# Tuning a minibinder against a CheW-like protein

The target is a CheW-like domain-containing protein from an unclassified Alkalinema, possibly just one domain of it.

Target sequence: MNRSSLLTASITRTPITLDVGYLRVTLPHQIQAVLPMSSVQEVIAHPIHHITAIPNMPVSVLGLMNRRSQLLWLVDLANLLGIGGLELNSQTQSIVILKHNSLLVGCAVSAVEGMVQLTPDEFQAVPNHVPSSLLPYLRGCVVREENLLLILNPNAILQSPVLQL

Starting minibinder: MTKKEKIDLAFGILKYLSENNPPADKVEKVVKFIQELIRGKKPSSLSKYIDAEEALKLLKEDPEKFKEAMRKLFESL

Modelled complex:
């Protein structure tokens, strides 16, 4: 999208709410989630053997990875959410790199499905029976194409206590 | 069941999974049950022991009986 299109969009509609795409990902057990594209820096496949495990970290922290001369934490997203964990039995791993200001984190997922556009009137409120491990990272949920999608909070992921030593 | 009620039950089941860490093969079956519930199908593939409306009632009114019902469901899988 060129710079002129961005300026036109700012003039005619709110830039933070409308036409925001979401990245749809699959987590273990076929659980589906979305992340706002505004927080996604990139999607990569990364060799598992290039991940440096760090001792005495929470089980959701897979270790450190090097990307374009930057070190960043890599988390097992499903494990962070308390809904299981990845089986790391392939040579490469799908990773969604999240960014907010100077913070970066890699989120390992089972698969990246593509983009979906969601409108605020599709969102369901967070129910009372949400697992306590999931609640800090959940903005809400949506049913799209007869599937339940978890709407995740990327800033909560980036600022997760598991990343605080 | 309304859409909201189906979502409420789905998260209640996910909470049970998170707290009890059942075997992965059984978790896959239960996630399929949740997907069928959301799609509006009667989830006949899981168990004769759990009616979705009855499970929701227990979740709301007697969480300890909900946990027992879920344990029996997982045992039947």
């Amino acid at each position: 999208m060129n710079r002129s299109s961005l300026l036109t969009a700012s003039i005619t509609r709110t830039p933070i709410t409308l036409d925001v795409g979401y990245l749809r990902v699959t987590l273990p057990h076929q659980i589906q989630a979305v992340l706002p594209m505004s927080s996604v820096q990139e999607v990569i496949a990364h060799p598992i053997h290039h991940i440096t495990a760090i001792p005495n970290m929470p089980v959701s922290v897979l270790g450190l990875m090097n990307r374009r001369s930057q070190l960043l934490w890599l988390v097992d997203l499903a494990n962070l959410l308390g809904i299981g964990g990845l089986e790391l039995n392939s040579q490469t791993q799908s990773i969604v790199i999240l960014k907010h200001n100077s913070l970066l984190v890699g989120c390992a997922v089972s698969a990246v499905e593509g983009m979906v556009q969601l409108t605020p009137d599709e969102f369901q409120a967070v129910p009372n029976h949400v697992p306590s491990s999931l609640l800090p990272y959940l903005r809400g949920c949506v049913v799209r194409e007869e599937n339940l999608l978890l709407i995740l909070n990327p800033n909560a992921i980036l600022q997760s206590p598991v990343l605080q030593l | 069941m309304t859409k909201k009620e189906k979502i409420d039950l789905a998260f209640g089941i996910l909470k049970y999974l998170s707290e009890n860490n059942p075997p992965a093969d059984k978790v896959e079956k239960v996630v399929k049950f949740i997907q069928e519930l959301i799609r509006g199908k009667k989830p006949s593939s899981l168990s004769k022991y759990i009616d979705a409306e009855e499970a929701l009632k227990l979740l709301k009114e007697d969480p300890e009986k909900f946990k027992e019902a879920m344990r029996k469901l997982f045992e039947s899988l």

Nothing here has been tested at the bench: all structures and binding effects are computed.

## 1. Candidate I38F

Problem: Binder Ile38 lies in helix 2 and has no assignable contacts, since the starting design cannot be docked reliably. What does I38F do?

Solution: It is predicted to stabilize the complex greatly and becomes the working design. Phe38 rests against target strand residues Val143 and Leu148. The ring probably covers this hydrophobic patch better than the smaller, branched isoleucine.

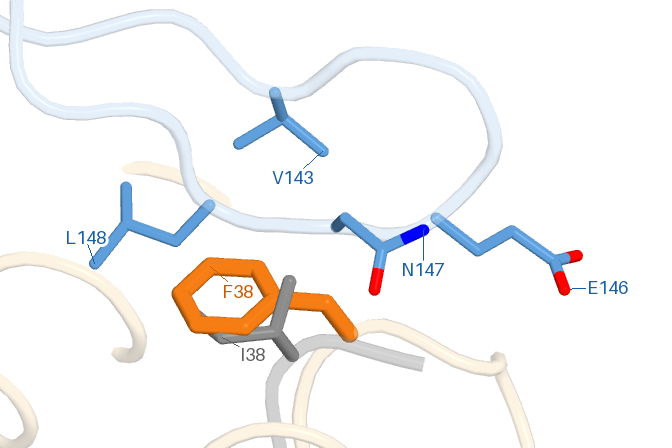
I38F near target Val143, Glu146 and Leu148, with the old side chain gray, the new one orange and the target blue. These views use one predicted model apiece and draw its polar contacts as dashes; the text follows the consensus of the predictions, so the two can differ.

## 2. Candidate S18E, R39E

Problem: In helix 1, binder Ser18 touches target Pro131 and hydrogen-bonds to Ser133 and the Gly82 backbone. Binder loop residue Arg39 meets target Glu146 and hydrogen-bonds to Asn147. Do two glutamates serve better?

Solution: Predicted affinity is essentially unchanged, and neither mutation is kept. Glu18 gives up Gly82 but hydrogen-bonds to target Ser132 and Ser133, while binder Leu14 gains contact with Pro131. Glu39 loses Asn147 and only grazes the like-charged Glu146. Gains and losses may cancel.

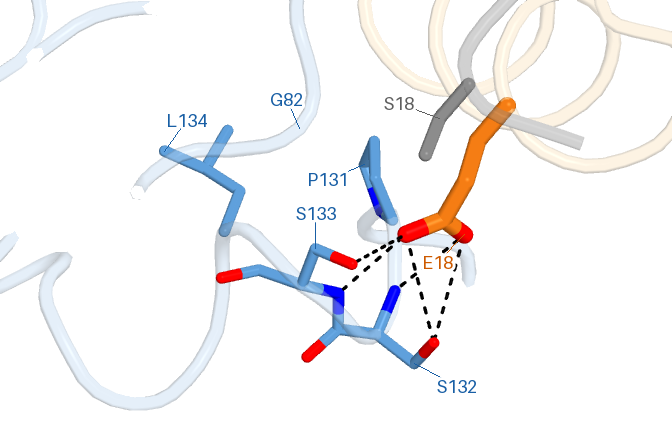
S18E beside target Gly82, Pro131, Ser132 and Ser133.

## 3. Candidate F38N

Problem: Binder Phe38 lies against target Val143 and Leu148. How does asparagine compare?

Solution: F38N comes out far behind in the prediction, with no dependable binding mode. A short polar amide is presumably poor cover for these nonpolar side chains. Phe38 stays.

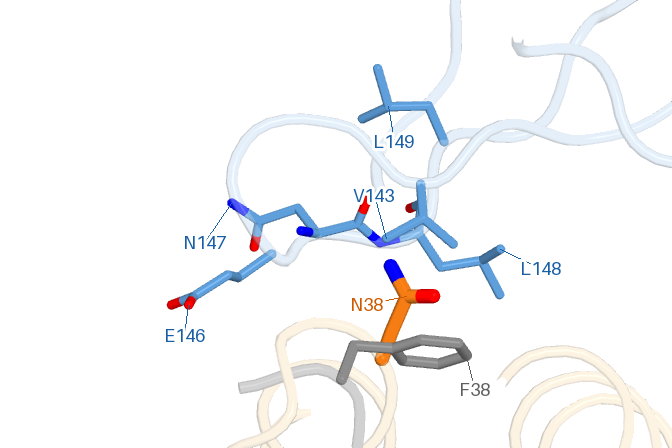
F38N, overlaid on the earlier pose, near target Val143 and Leu148.

## 4. Candidate F11I, E28M

Problem: Binder Phe11, in helix 1, nestles among target Pro127, Val130, Leu134, Leu138, Cys141 and Leu150. Binder Glu28, in helix 2, touches target His29. What follows from mutating both?

Solution: Affinity is expected to drop sharply, and the pose becomes uncertain, so the pair is discarded. Isoleucine may underfill the hydrophobic pocket, though this candidate cannot separate the two mutations.

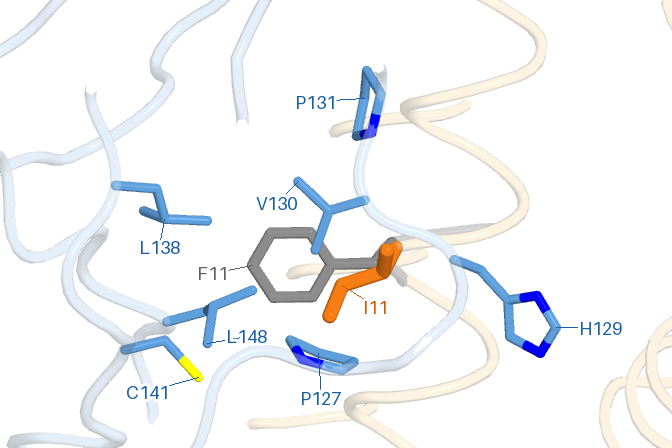
F11I, overlaid on the earlier pose, among target Pro127, Val130, Leu138 and Cys141.

## 5. Candidate E28N, I50L

Problem: Binder Glu28 leans on target His29, while binder loop residue Ile50 has no consistent target contact. What is the effect of E28N with I50L?

Solution: The candidate is expected to be a stronger binder, and both mutations enter the working design. Asn28 hydrogen-bonds to His29, and Leu50 remains out of steady contact. The shorter amide may sit better against the histidine, but neither mutation is tested alone.

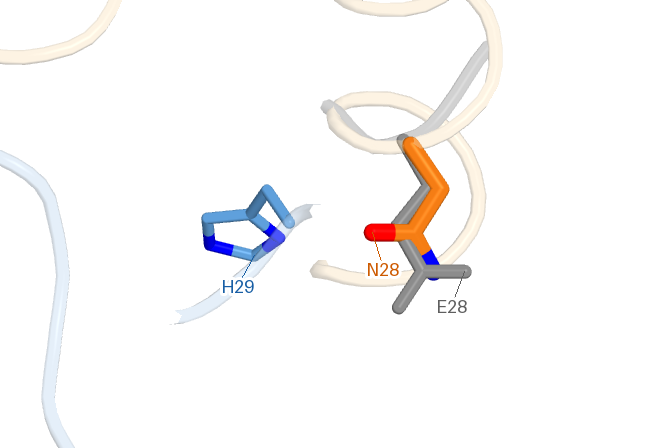
E28N next to target His29.

## 6. Candidate F11I

Problem: Binder Phe11 occupies the pocket lined by target Val130, Leu138 and their neighbors. What does F11I do by itself?

Solution: It is predicted to destabilize the complex severely, leaving no trustworthy pose, and is dropped. This mutation could therefore account for candidate 4. Hydrophobicity alone seems insufficient, as isoleucine lacks the ring's reach and flat face.

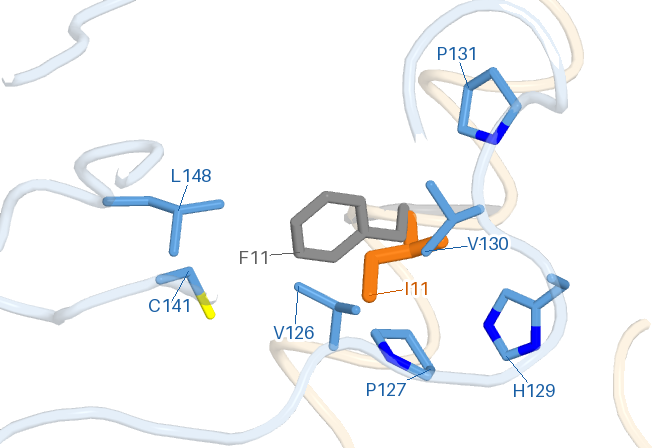
F11I, overlaid on the earlier pose, near target Pro127, Val130 and Cys141.

## 7. Candidate F11V, V31K

Problem: Binder Phe11 sits in its pocket, and binder Val31, in helix 2, contacts target His29 and Ile31. How do valine and lysine fare in their places?

Solution: A much weaker binder is expected, with no clear docking, so the working design stands. Valine would fill even less of the pocket, and lysine would bring a charge beside target Ile31. Either could contribute.

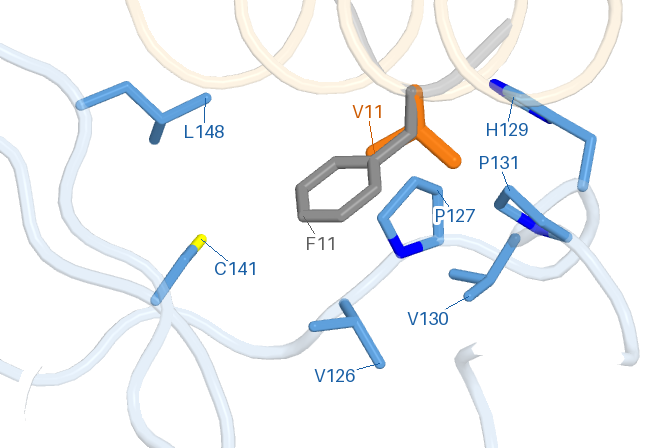
F11V, overlaid on the earlier pose, near target Pro127, Val130 and Cys141.

## 8. Candidate F11D, K15D

Problem: One helical turn from Phe11 and its pocket, binder Lys15 lies along target His129 and Pro131. What if both become aspartate?

Solution: The pair is expected to reduce affinity drastically and is set aside, its placement unresolved. Burying a carboxylate is generally costly, and Asp15 lacks lysine's long aliphatic stem. Their separate effects are unknown.

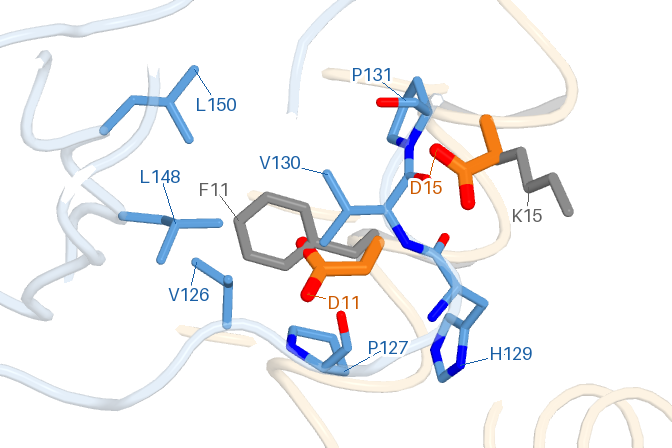
F11D and K15D, overlaid on the earlier pose, near target His129, Val130 and Pro131.

## 9. Candidate R39F

Problem: Binder Arg39 contacts target Glu146 and hydrogen-bonds to Asn147. How does an aromatic ring do here?

Solution: R39F falls well behind in the prediction and yields no convincing pose, so Arg39 remains. Charge alone is an unlikely explanation, since glutamate was tolerated alongside S18E. This polar edge may instead disfavor a bulky hydrophobic ring.

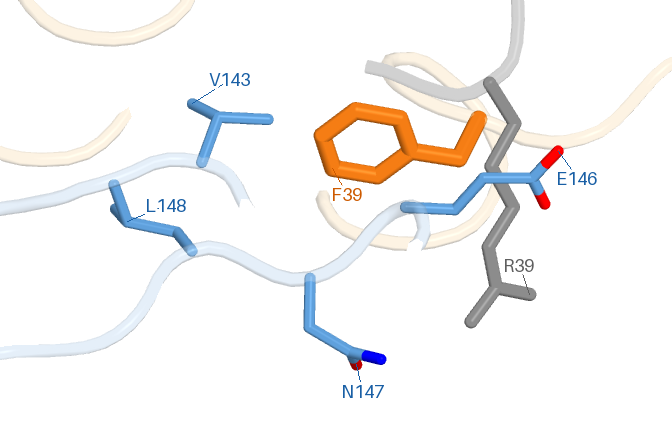
R39F near target Glu146 and Asn147.

## 10. Candidate F11I, V31S

Problem: Binder Phe11 contacts the pocket around target Val130, and binder Val31 touches target His29 and Ile31. What happens when F11I is paired with V31S?

Solution: The complex is predicted to be strongly destabilized, with no settled arrangement, and the pair is not adopted. F11I does this alone, so serine's own effect is hidden.

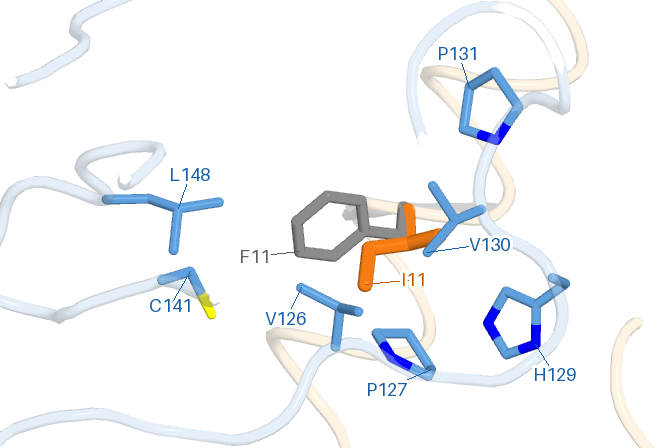
F11I, overlaid on the earlier pose, beside target Val130, Pro131 and Leu148.

## 11. Candidate K3R, D8M

Problem: In helix 1, binder Lys3 touches target Val143. Binder Asp8 contacts target His129, with a backbone hydrogen bond as well. How do arginine and methionine compare?

Solution: This candidate is expected to be a far weaker binder and cannot be placed reliably. Both original residues stay. Losing aspartate's polar partnership with His129 may matter, but the contacts do not single out a cause.

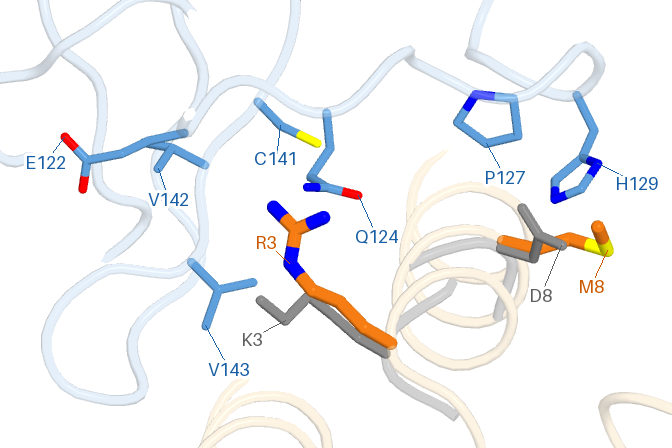
K3R and D8M, overlaid on the earlier pose, near target His129 and Val143.

## 12. Candidate F11H

Problem: Binder Phe11 is surrounded by nonpolar target residues such as Leu134 and Leu150. What does a different aromatic ring do?

Solution: F11H is expected to reduce affinity greatly, and no firm pose emerges. Histidine is smaller and more polar, suggesting that the pocket needs both bulk and hydrophobicity. Phe11 is retained.

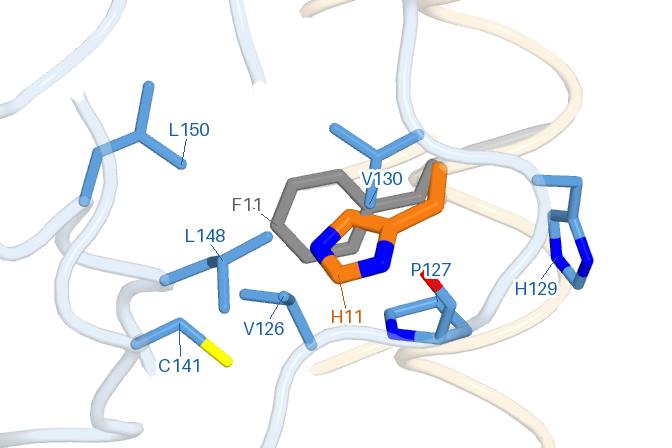
F11H, overlaid on the earlier pose, near target Val130, Cys141 and Leu150.

## 13. Candidate F11I, V31A

Problem: Binder Phe11 reaches into its pocket while binder Val31 meets target His29 and Ile31. How does F11I behave with alanine at position 31?

Solution: The prediction puts it far behind, without a credible pose, and it is not kept. Alanine offers no rescue, but F11I again masks what position 31 prefers.

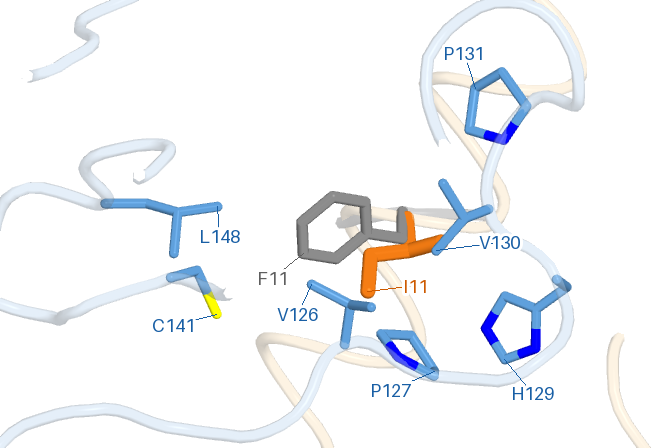
F11I, overlaid on the earlier pose, near target Pro127, Val130 and Leu148.

## 14. Candidate L14F, F38Q

Problem: Binder Leu14, in helix 1, only brushes target Ile31 and Pro131. Binder Phe38 contacts target Val143, Glu146 and Leu148. What results from L14F with F38Q?

Solution: Much weaker binding is predicted and the docking is ambiguous, so neither mutation carries forward. Glutamine probably shares asparagine's mismatch with the hydrophobic patch, although Phe14 might also crowd the interface.

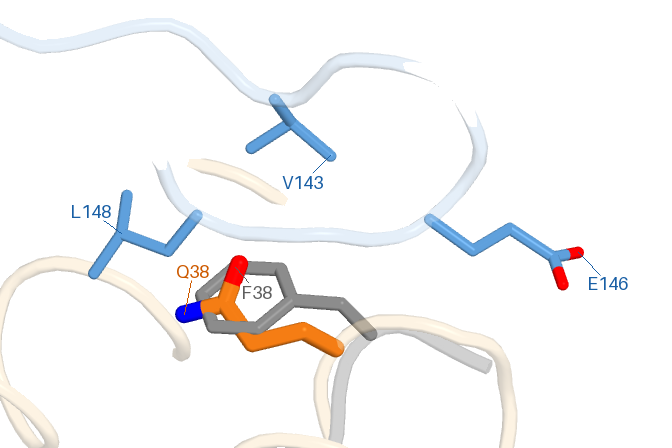
F38Q, overlaid on the earlier pose, near target Val143, Glu146 and Leu148.

## 15. Candidate L17I, K67E

Problem: Neither binder Leu17, in helix 1, nor Lys67, in helix 5, touches the target consistently. What does mutating both do?

Solution: The pair is expected to enhance affinity greatly and joins the working design. Neither new residue makes steady target contact. Elsewhere, binder Lys15 gains target Val130, and binder Gln35 moves its hydrogen bond from the backbone of target Gln30 to that of Leu148. The helices may settle differently, but the contacts do not explain the size of the gain or which mutation causes it.

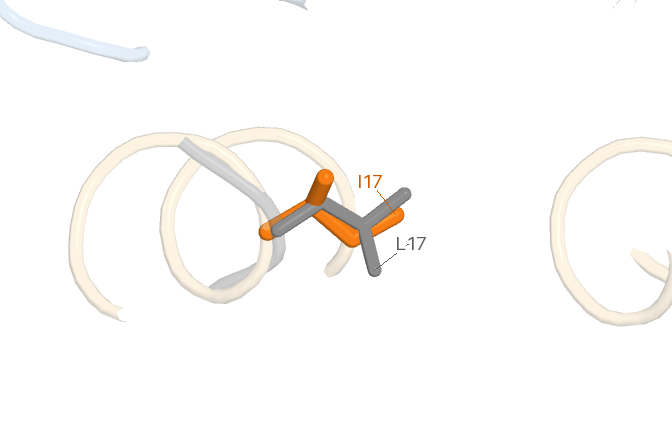
L17I, with no target residue close enough to be drawn.

## The resulting design

Candidate 15 is the best overall, carrying L17I, E28N, I38F, I50L and K67E. It comes out far ahead of the start in the prediction, with a confidently modelled interface.

Final minibinder: MTKKEKIDLAFGILKYISENNPPADKVNKVVKFIQELFRGKKPSSLSKYLDAEEALKLLKEDPEKFEEAMRKLFESL

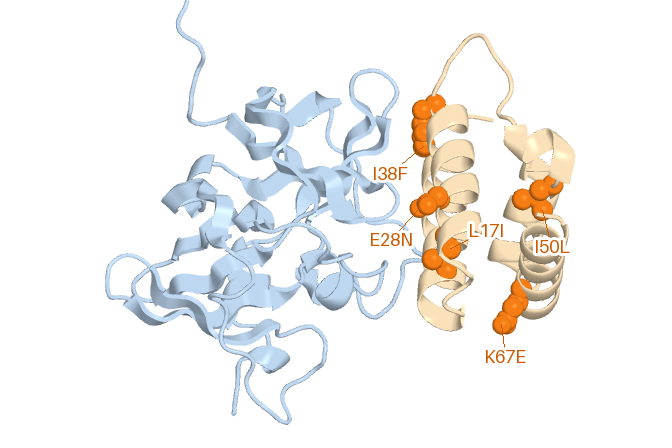
The final complex, with the target pale blue, the binder pale orange and the mutated side chains as orange spheres.

## What the target favors

The predictions favor large nonpolar rings at two binder positions: Phe11 in the pocket around target Val130, Leu138 and Leu150, and Phe38 over target Val143 and Leu148. Every candidate with a smaller or more polar residue at either position fares far worse.

Supporting contacts are less thoroughly tested. Binder Ile7 and Val31 supply aliphatic surface against target Val143 and Ile31, respectively, while binder Leu14 and Lys15 meet target Pro131. Polar binder residues suit the rim, where Ser18, Asn28 and Gln35 hydrogen-bond to target Ser133, His29 and the Leu148 backbone, respectively.

The predictions argue against phenylalanine at binder position 39 and against combining K3R with D8M. They also favor exploring beyond the contact surface, since L17I with K67E brings a large predicted gain without either residue steadily touching the target.